# Reading a nanobody interface through its side chains

The target is an alcohol dehydrogenase catalytic domain-containing protein from Lactobacillaceae.

Target sequence: MKTIAINQYGSADEFTMVDMPTTEPQADEVQVAIHAFSLNPMDIAGRMGALSSPFTDLWAFPLVLGWDFAGVITKMGKAVTGFNIGDAVFGSAAPAHAANNGTYGEFITVNTKELAQLVVSGQVKLTVATLPFSVANVIKGHRSIESRHTTGKIVIHVTD

Starting nanobody sequence: QVQLQESGGGLVQAGGSLRLSCAASGSTFTFDVMGWYRQAPGKQRELVAHSFTKREPNYADSVKGRFTISRDNAKNTVYLQMNSLKPEDTAVYYCNALRIISRSDLDMYWGQGTQVTVSS

The predicted pose of the binder on its target:
Amino acid sequence: MKTIAINQYGSADEFTMVDMPTTEPQADEVQVAIHAFSLNPMDIAGRMGALSSPFTDLWAFPLVLGWDFAGVITKMGKAVTGFNIGDAVFGSAAPAHAANNGTYGEFITVNTKELAQLVVSGQVKLTVATLPFSVANVIKGHRSIESRHTTGKIVIHVTD
Amino acid sequence: QVQLQESGGGLVQAGGSLRLSCAASGSTFTFDVMGWYRQAPGKQRELVAHSFTKREPNYADSVKGRFTISRDNAKNTVYLQMNSLKPEDTAVYYCNALRIISRSDLDMYWGQGTQVTVSS
């Protein structure tokens, strides 16, 4: 799958496009096709090498950052209940995720404990800066958070 | 509130040494990261070194073995010892500090920079 990863800690300029394997779900896991992910201050801390255990326990380079995502379930483990393939979901990855299993990519595999079904409501409109999935836009988003010029959530749109 | 003030820049001959200092004022806390970036004319700003509270410093490959970062937490000050300076090290050097407040919040600070010029 296509990912936006770092090969070392540093500035936002470390981001590059990397093709990485997609994780298959275990019995209690689902695979989610990521439609959008958010950029968070913690992602900057991770990029700069400022995080420690448990966040870094499974990290290696190339490293895919990110925790918050929204998307659609595409695969399920045998023990999964309460969800269906095609369900719209959102969630936050566990603090310790594998280097290829962050949110800056096309897919993430997560435990069902980390999911909620997406509430579709015309009344929920977030003030969001939505940017297409590209290295340039991930860099721009990180720099915007670092400079405190952002008043709302920054979201990267991966696919429709 | 928090201000970063760099000092110790200047003109030096190739092979010489300089020591940069960056003092943080207006802070009652220890930063998770303090470090140095540099920018030469017409180039992107690049990492030089990061100092962490609980792990070994990180250095750019171009400065390993020549530069040493150190920190005095009691003074809220970070230092960059620059030895065996080369004309390629000529840049404005910026102090940087990061405080992780929570998963959803951080503070990042930059100094105004100090010029380092290495003559051949």

The target's site includes a helical stretch from Pro41 to Met48, the loop after it, a loop around Gly10, and Glu146 and Arg148. Residues are numbered sequentially along each chain, without antibody numbering. All structures and effects on binding come from a computer model, not from measurement.

Each candidate carries replacements in the binder and is compared with the running best, initially the starting design.

## Arg103Pro

Can proline stand in for arginine in CDR3?

Result: The modelled interface deteriorates. Arg103 forms a salt bridge with target Asp68 and hydrogen bonds to Ser92 and the Met42 backbone. Proline only retains packing against Met42, so it probably gives up too much for nothing in return.

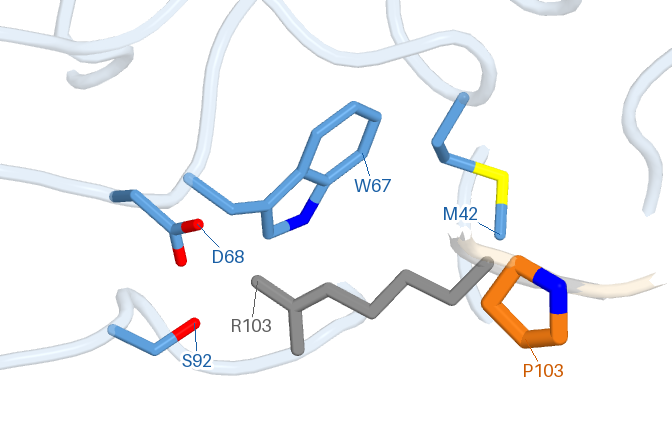
Arg103Pro near Met42, Asp68 and Ser92, with the old side chain gray, the new one orange and target residues blue. Here and below, any dashes link polar atoms that lie close in one sampled model; some don't hold up in repeat predictions, and the text doesn't count them.

## Ile100Leu, Asp105Asn and Asp107Ala

What if CDR3 sheds two negative charges and swaps isoleucine for leucine?

Result: The calculation disfavors this candidate. Leu100 keeps target Ala45 but loses Ala50. Asn105 gains a hydrogen bond to target Arg148, while Ala107 forfeits the salt bridge to it. Either loss could be responsible.

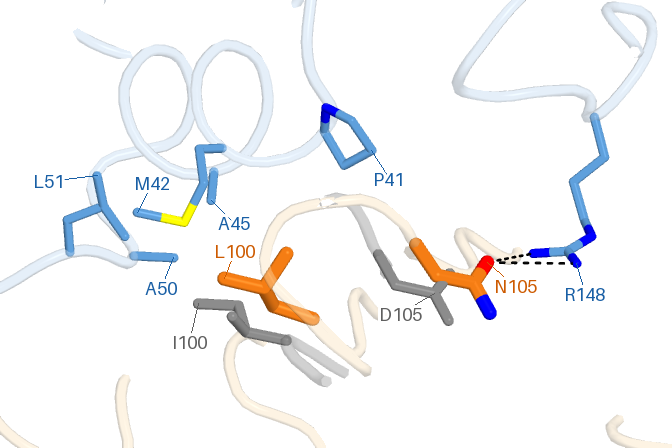
Ile100Leu and Asp105Asn near target Ala45, Ala50 and Arg148.

## Val33Leu, Phe52Trp and Leu98Ile

How does one hydrophobic swap in each CDR fare?

Result: It is strongly disfavored, and the model cannot place the binder reliably. Val33, Phe52 and Leu98 rest against target Met48 to Ala50. Larger or differently branched side chains may fit this surface poorly.

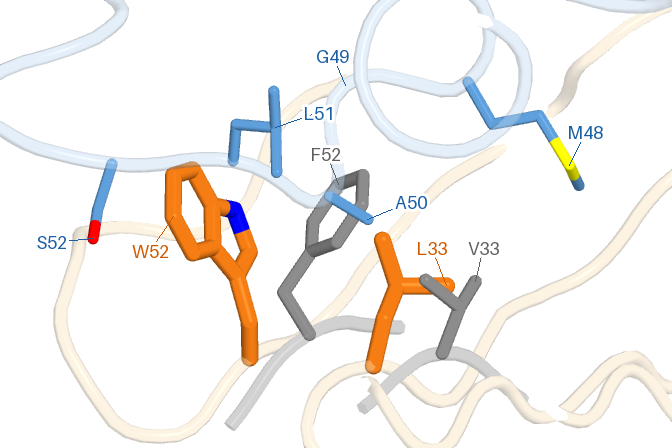
Phe52Trp and Val33Leu beside target Met48 to Ser52.

## Asp105Phe

Does an aromatic ring suit this CDR3 position?

Result: The modelled interface deteriorates. Both side chains merely graze target Pro41, so the contacts do not explain the decline.

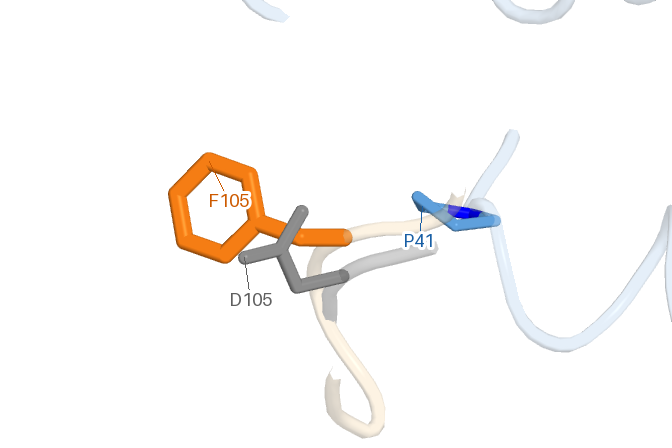
Asp105Phe beside target Pro41.

## Ser104Asp

What does an extra negative charge in CDR3 do?

Result: The calculation favors it, and Asp104 joins the running best. Serine brushes target Pro41, and aspartate brushes Asn40 too. Such faint contacts leave the gain unexplained.

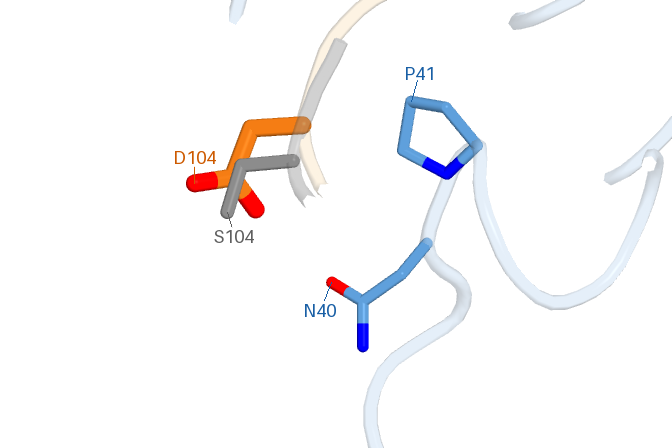
Ser104Asp near target Asn40 and Pro41.

## Leu106Met

Can flexible methionine do leucine's job in CDR3?

Result: This replacement is disfavored. Packing against target Pro41 and Ile44 survives, but two links to Arg148 present in the running best disappear: a hydrogen bond from the binder's backbone at 106 and a salt bridge from Asp105. The side chain may help position the loop.

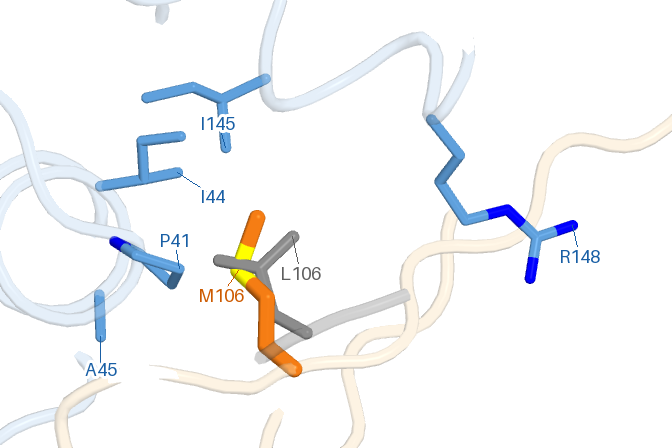
Leu106Met near target Pro41, Ile44 and Arg148.

## Asn96Met

What about a longer, nonpolar side chain at the base of CDR3?

Result: The modelled interface deteriorates sharply. Methionine packs against target Met48, which asparagine hardly reaches, so the added contact offers no explanation.

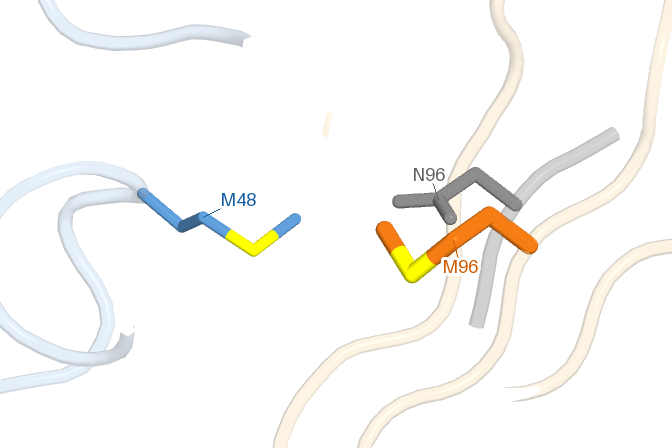
Asn96Met beside target Met48.

## Leu98Asp

Can an acid take this leucine's place in CDR3?

Result: The calculation strongly disfavors it and finds no dependable binding arrangement. Leu98 lies against target Met48, and burying a charge on that nonpolar surface is probably costly.

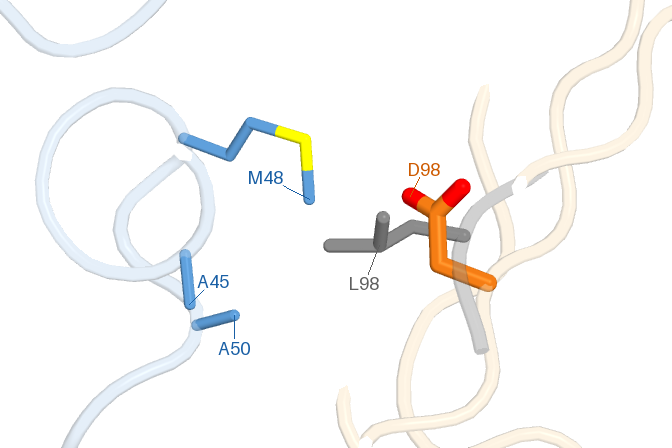
Leu98Asp near target Ala45, Met48 and Ala50.

## Arg55Ala, Asp104Ser and Leu106Ala

What follows from shortening side chains in CDR2 and CDR3?

Result: The modelled interface deteriorates greatly, and the binder shifts. Ala55 loses the hydrogen bond to the target's Gly49 backbone, Ala106 loses Ile44 and Arg148, and Ser104 undoes the earlier replacement. Binder Tyr37 also leaves target Gly10 and Ser11, and His50 loses its hydrogen bond to Met48. No one replacement can take the blame.

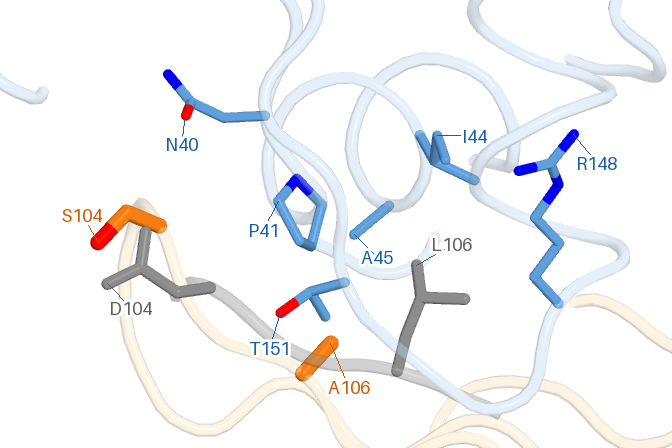
Leu106Ala and Asp104Ser near target Pro41, Ile44 and Arg148.

## His50Phe, Phe52Tyr and Arg55Tyr

How does a more aromatic CDR2 perform?

Result: This candidate is heavily disfavored, with no trustworthy placement. His50 and Arg55 hydrogen-bond to the target backbone at Met48 and Gly49, and the new rings may be unable to reproduce those bonds.

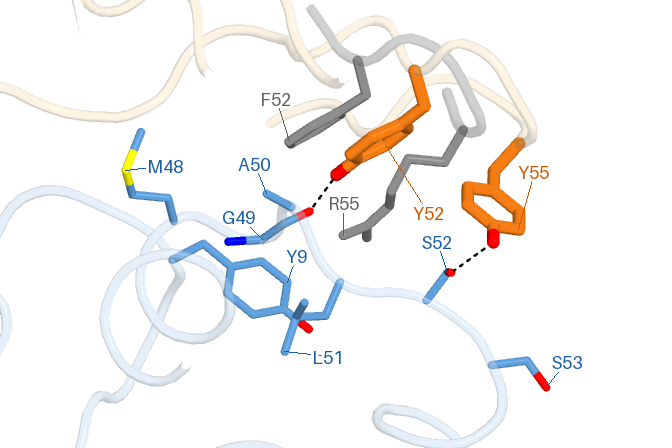
Phe52Tyr and Arg55Tyr near target Met48 to Ser52.

## Leu106Val

Will a shorter branched side chain serve here?

Result: The modelled interface is essentially unchanged, and the running best keeps leucine. Valine loses target Ile44 but retains Pro41 and the backbone hydrogen bond to Arg148. Binder Leu98 gains packing on target Ala45, perhaps compensating.

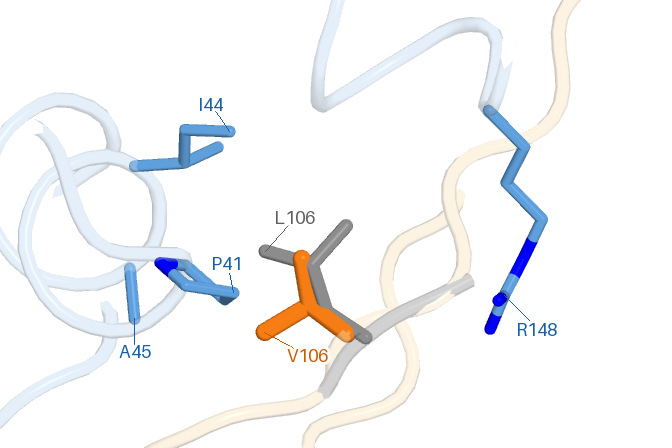
Leu106Val near target Pro41, Ile44 and Arg148.

## His50Lys, Asp104Met and Leu106Tyr

What happens with lysine in CDR2 and two larger residues in CDR3?

Result: The calculation strongly disfavors them and leaves the binder's position uncertain. Lysine may disrupt His50's contacts with target Met48, or tyrosine may crowd Pro41 and Ile44. Asp104 is lost as well.

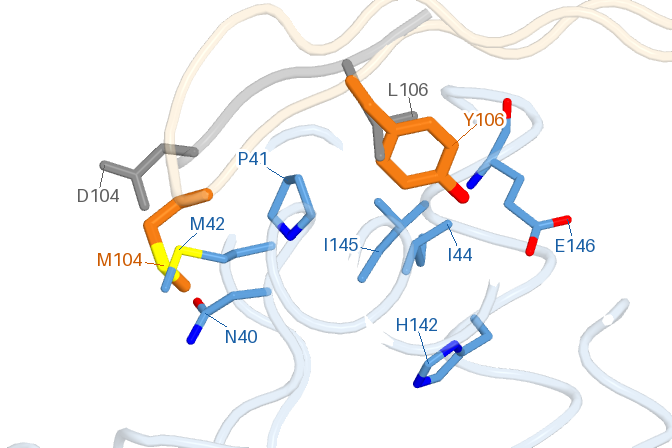
Leu106Tyr and Asp104Met, laid onto the earlier design's pose, near target Asn40, Pro41 and Ile44.

## Asp32Asn, Asn58Tyr and Leu106Ile

How do an amide in CDR1, a ring in CDR2 and isoleucine in CDR3 combine?

Result: The modelled interface improves, and all three enter the running best. Tyr58 packs against target Tyr9 and hydrogen-bonds to its backbone, where asparagine makes only glancing contact. Ile106 preserves leucine's contacts, and position 32 has no lasting contact either way. Tyr58 is a plausible contributor, though it is not tested alone.

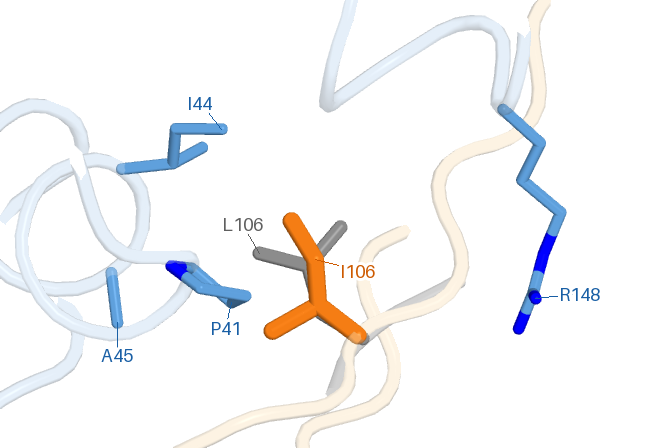
Leu106Ile near target Pro41, Ile44 and Arg148.

## Phe52Pro, Arg103Trp and Met108Ile

What if CDR2 gives up an aromatic ring while CDR3 gains one and acquires an isoleucine?

Result: This candidate is favored and becomes the running best. Trp103 trades the salt bridge to target Asp68 for packing on Phe55 and Trp67, while keeping Met42. Ile108 still meets target Met48 and Glu146, and Pro52 only skims Gly49. Framework residues Gln44 and Arg45 now reach target Asp13 and Ser11, though binder Tyr37 leaves Ser11. The aromatic packing may outweigh the losses, but the credit belongs to the combination.

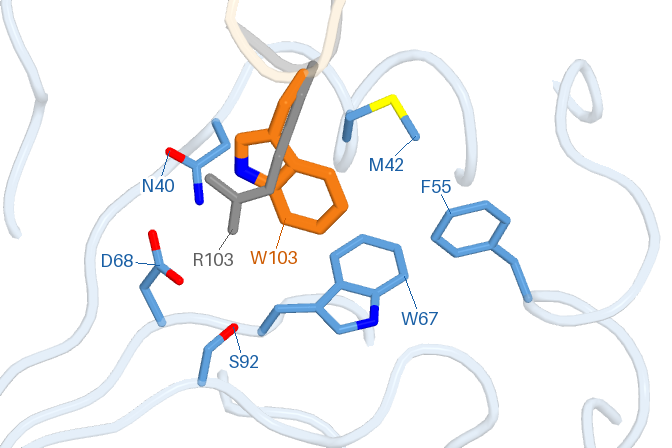
Arg103Trp among target Met42, Phe55, Trp67 and Asp68.

## Pro52Gln, Lys54Ser and Ile106Leu

Do two uncharged polar residues in CDR2 work with leucine restored in CDR3?

Result: The modelled interface deteriorates. Gln52 gains hydrogen bonds to the target backbone at Ala50 and Leu51, but binder Arg55 loses its bond to Gly49. Ser54, like lysine, scarcely meets target Ser52. Leu106 loses target Ile44 and Arg148, and packing on Tyr9 and Ala45 thins. The losses apparently outweigh the new bonds.

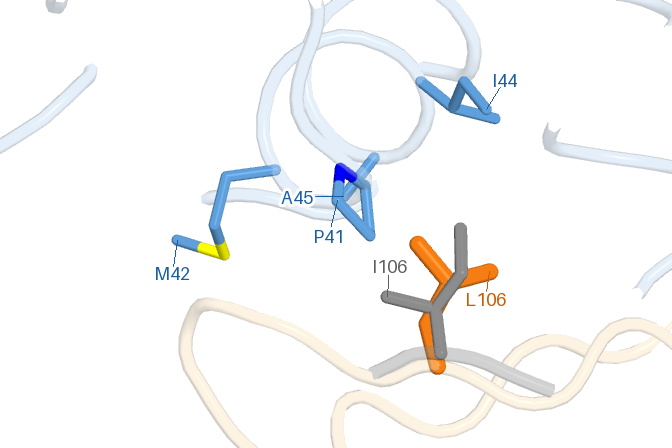
Ile106Leu near target Pro41 and Ile44.

## Ile108Ser

Is a small polar residue enough toward the end of CDR3?

Result: Serine is strongly disfavored, and no convincing complex emerges. Isoleucine, like methionine before it, packs against target Met48 and Glu146. Serine is probably too small and polar to cover that surface.

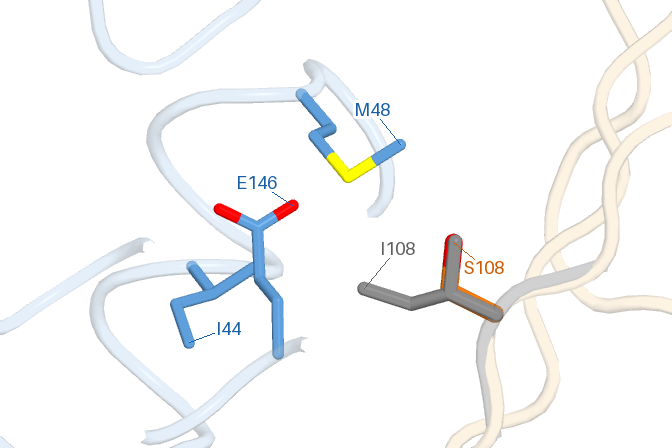
Ile108Ser near target Met48 and Glu146.

## The final design

The overall best carries Asp32Asn, Phe52Pro, Asn58Tyr, Arg103Trp, Ser104Asp, Leu106Ile and Met108Ile. The calculation favors it greatly over the start and predicts its interface with confidence.

Final sequence: QVQLQESGGGLVQAGGSLRLSCAASGSTFTFNVMGWYRQAPGKQRELVAHSPTKREPYYADSVKGRFTISRDNAKNTVYLQMNSLKPEDTAVYYCNALRIISWDDIDIYWGQGTQVTVSS

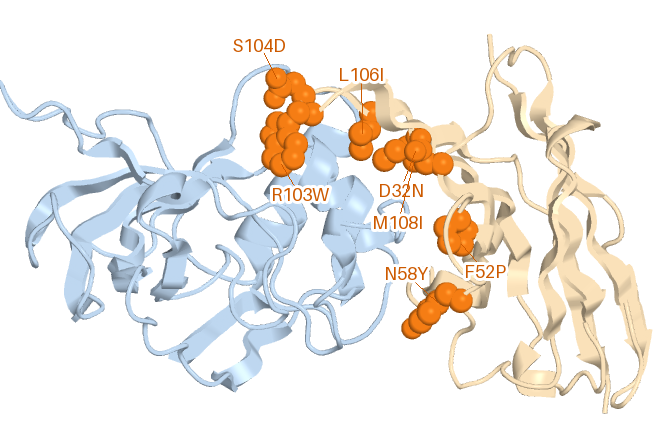
The final complex, with the target pale blue, the binder pale orange and side chains that differ from the start as orange spheres.

## What this target wants from a binder

The predictions favor a nonpolar CDR3 face along the target's helix, with binder Leu98 and Ile100 covering Ala45 and Ala50, and Leu98 and Ile108 against Met48. Position 106 suits a branched aliphatic residue that packs on target Pro41 while its backbone bonds to Arg148. Aspartate is favored at 104, and the best design keeps Asp107 paired with Arg148.

It also keeps binder His50 and Arg55 bonded to the target backbone at Met48 and Gly49. Aromatic residues at 58 and 103 meet target Tyr9 and the Phe55/Trp67 patch, although both are favored only within combinations.

The predictions argue against aspartate at 98, serine at 108, proline at 103, phenylalanine at 105, and methionine at 96 or 106. An added contact alone is no assurance of stronger predicted binding.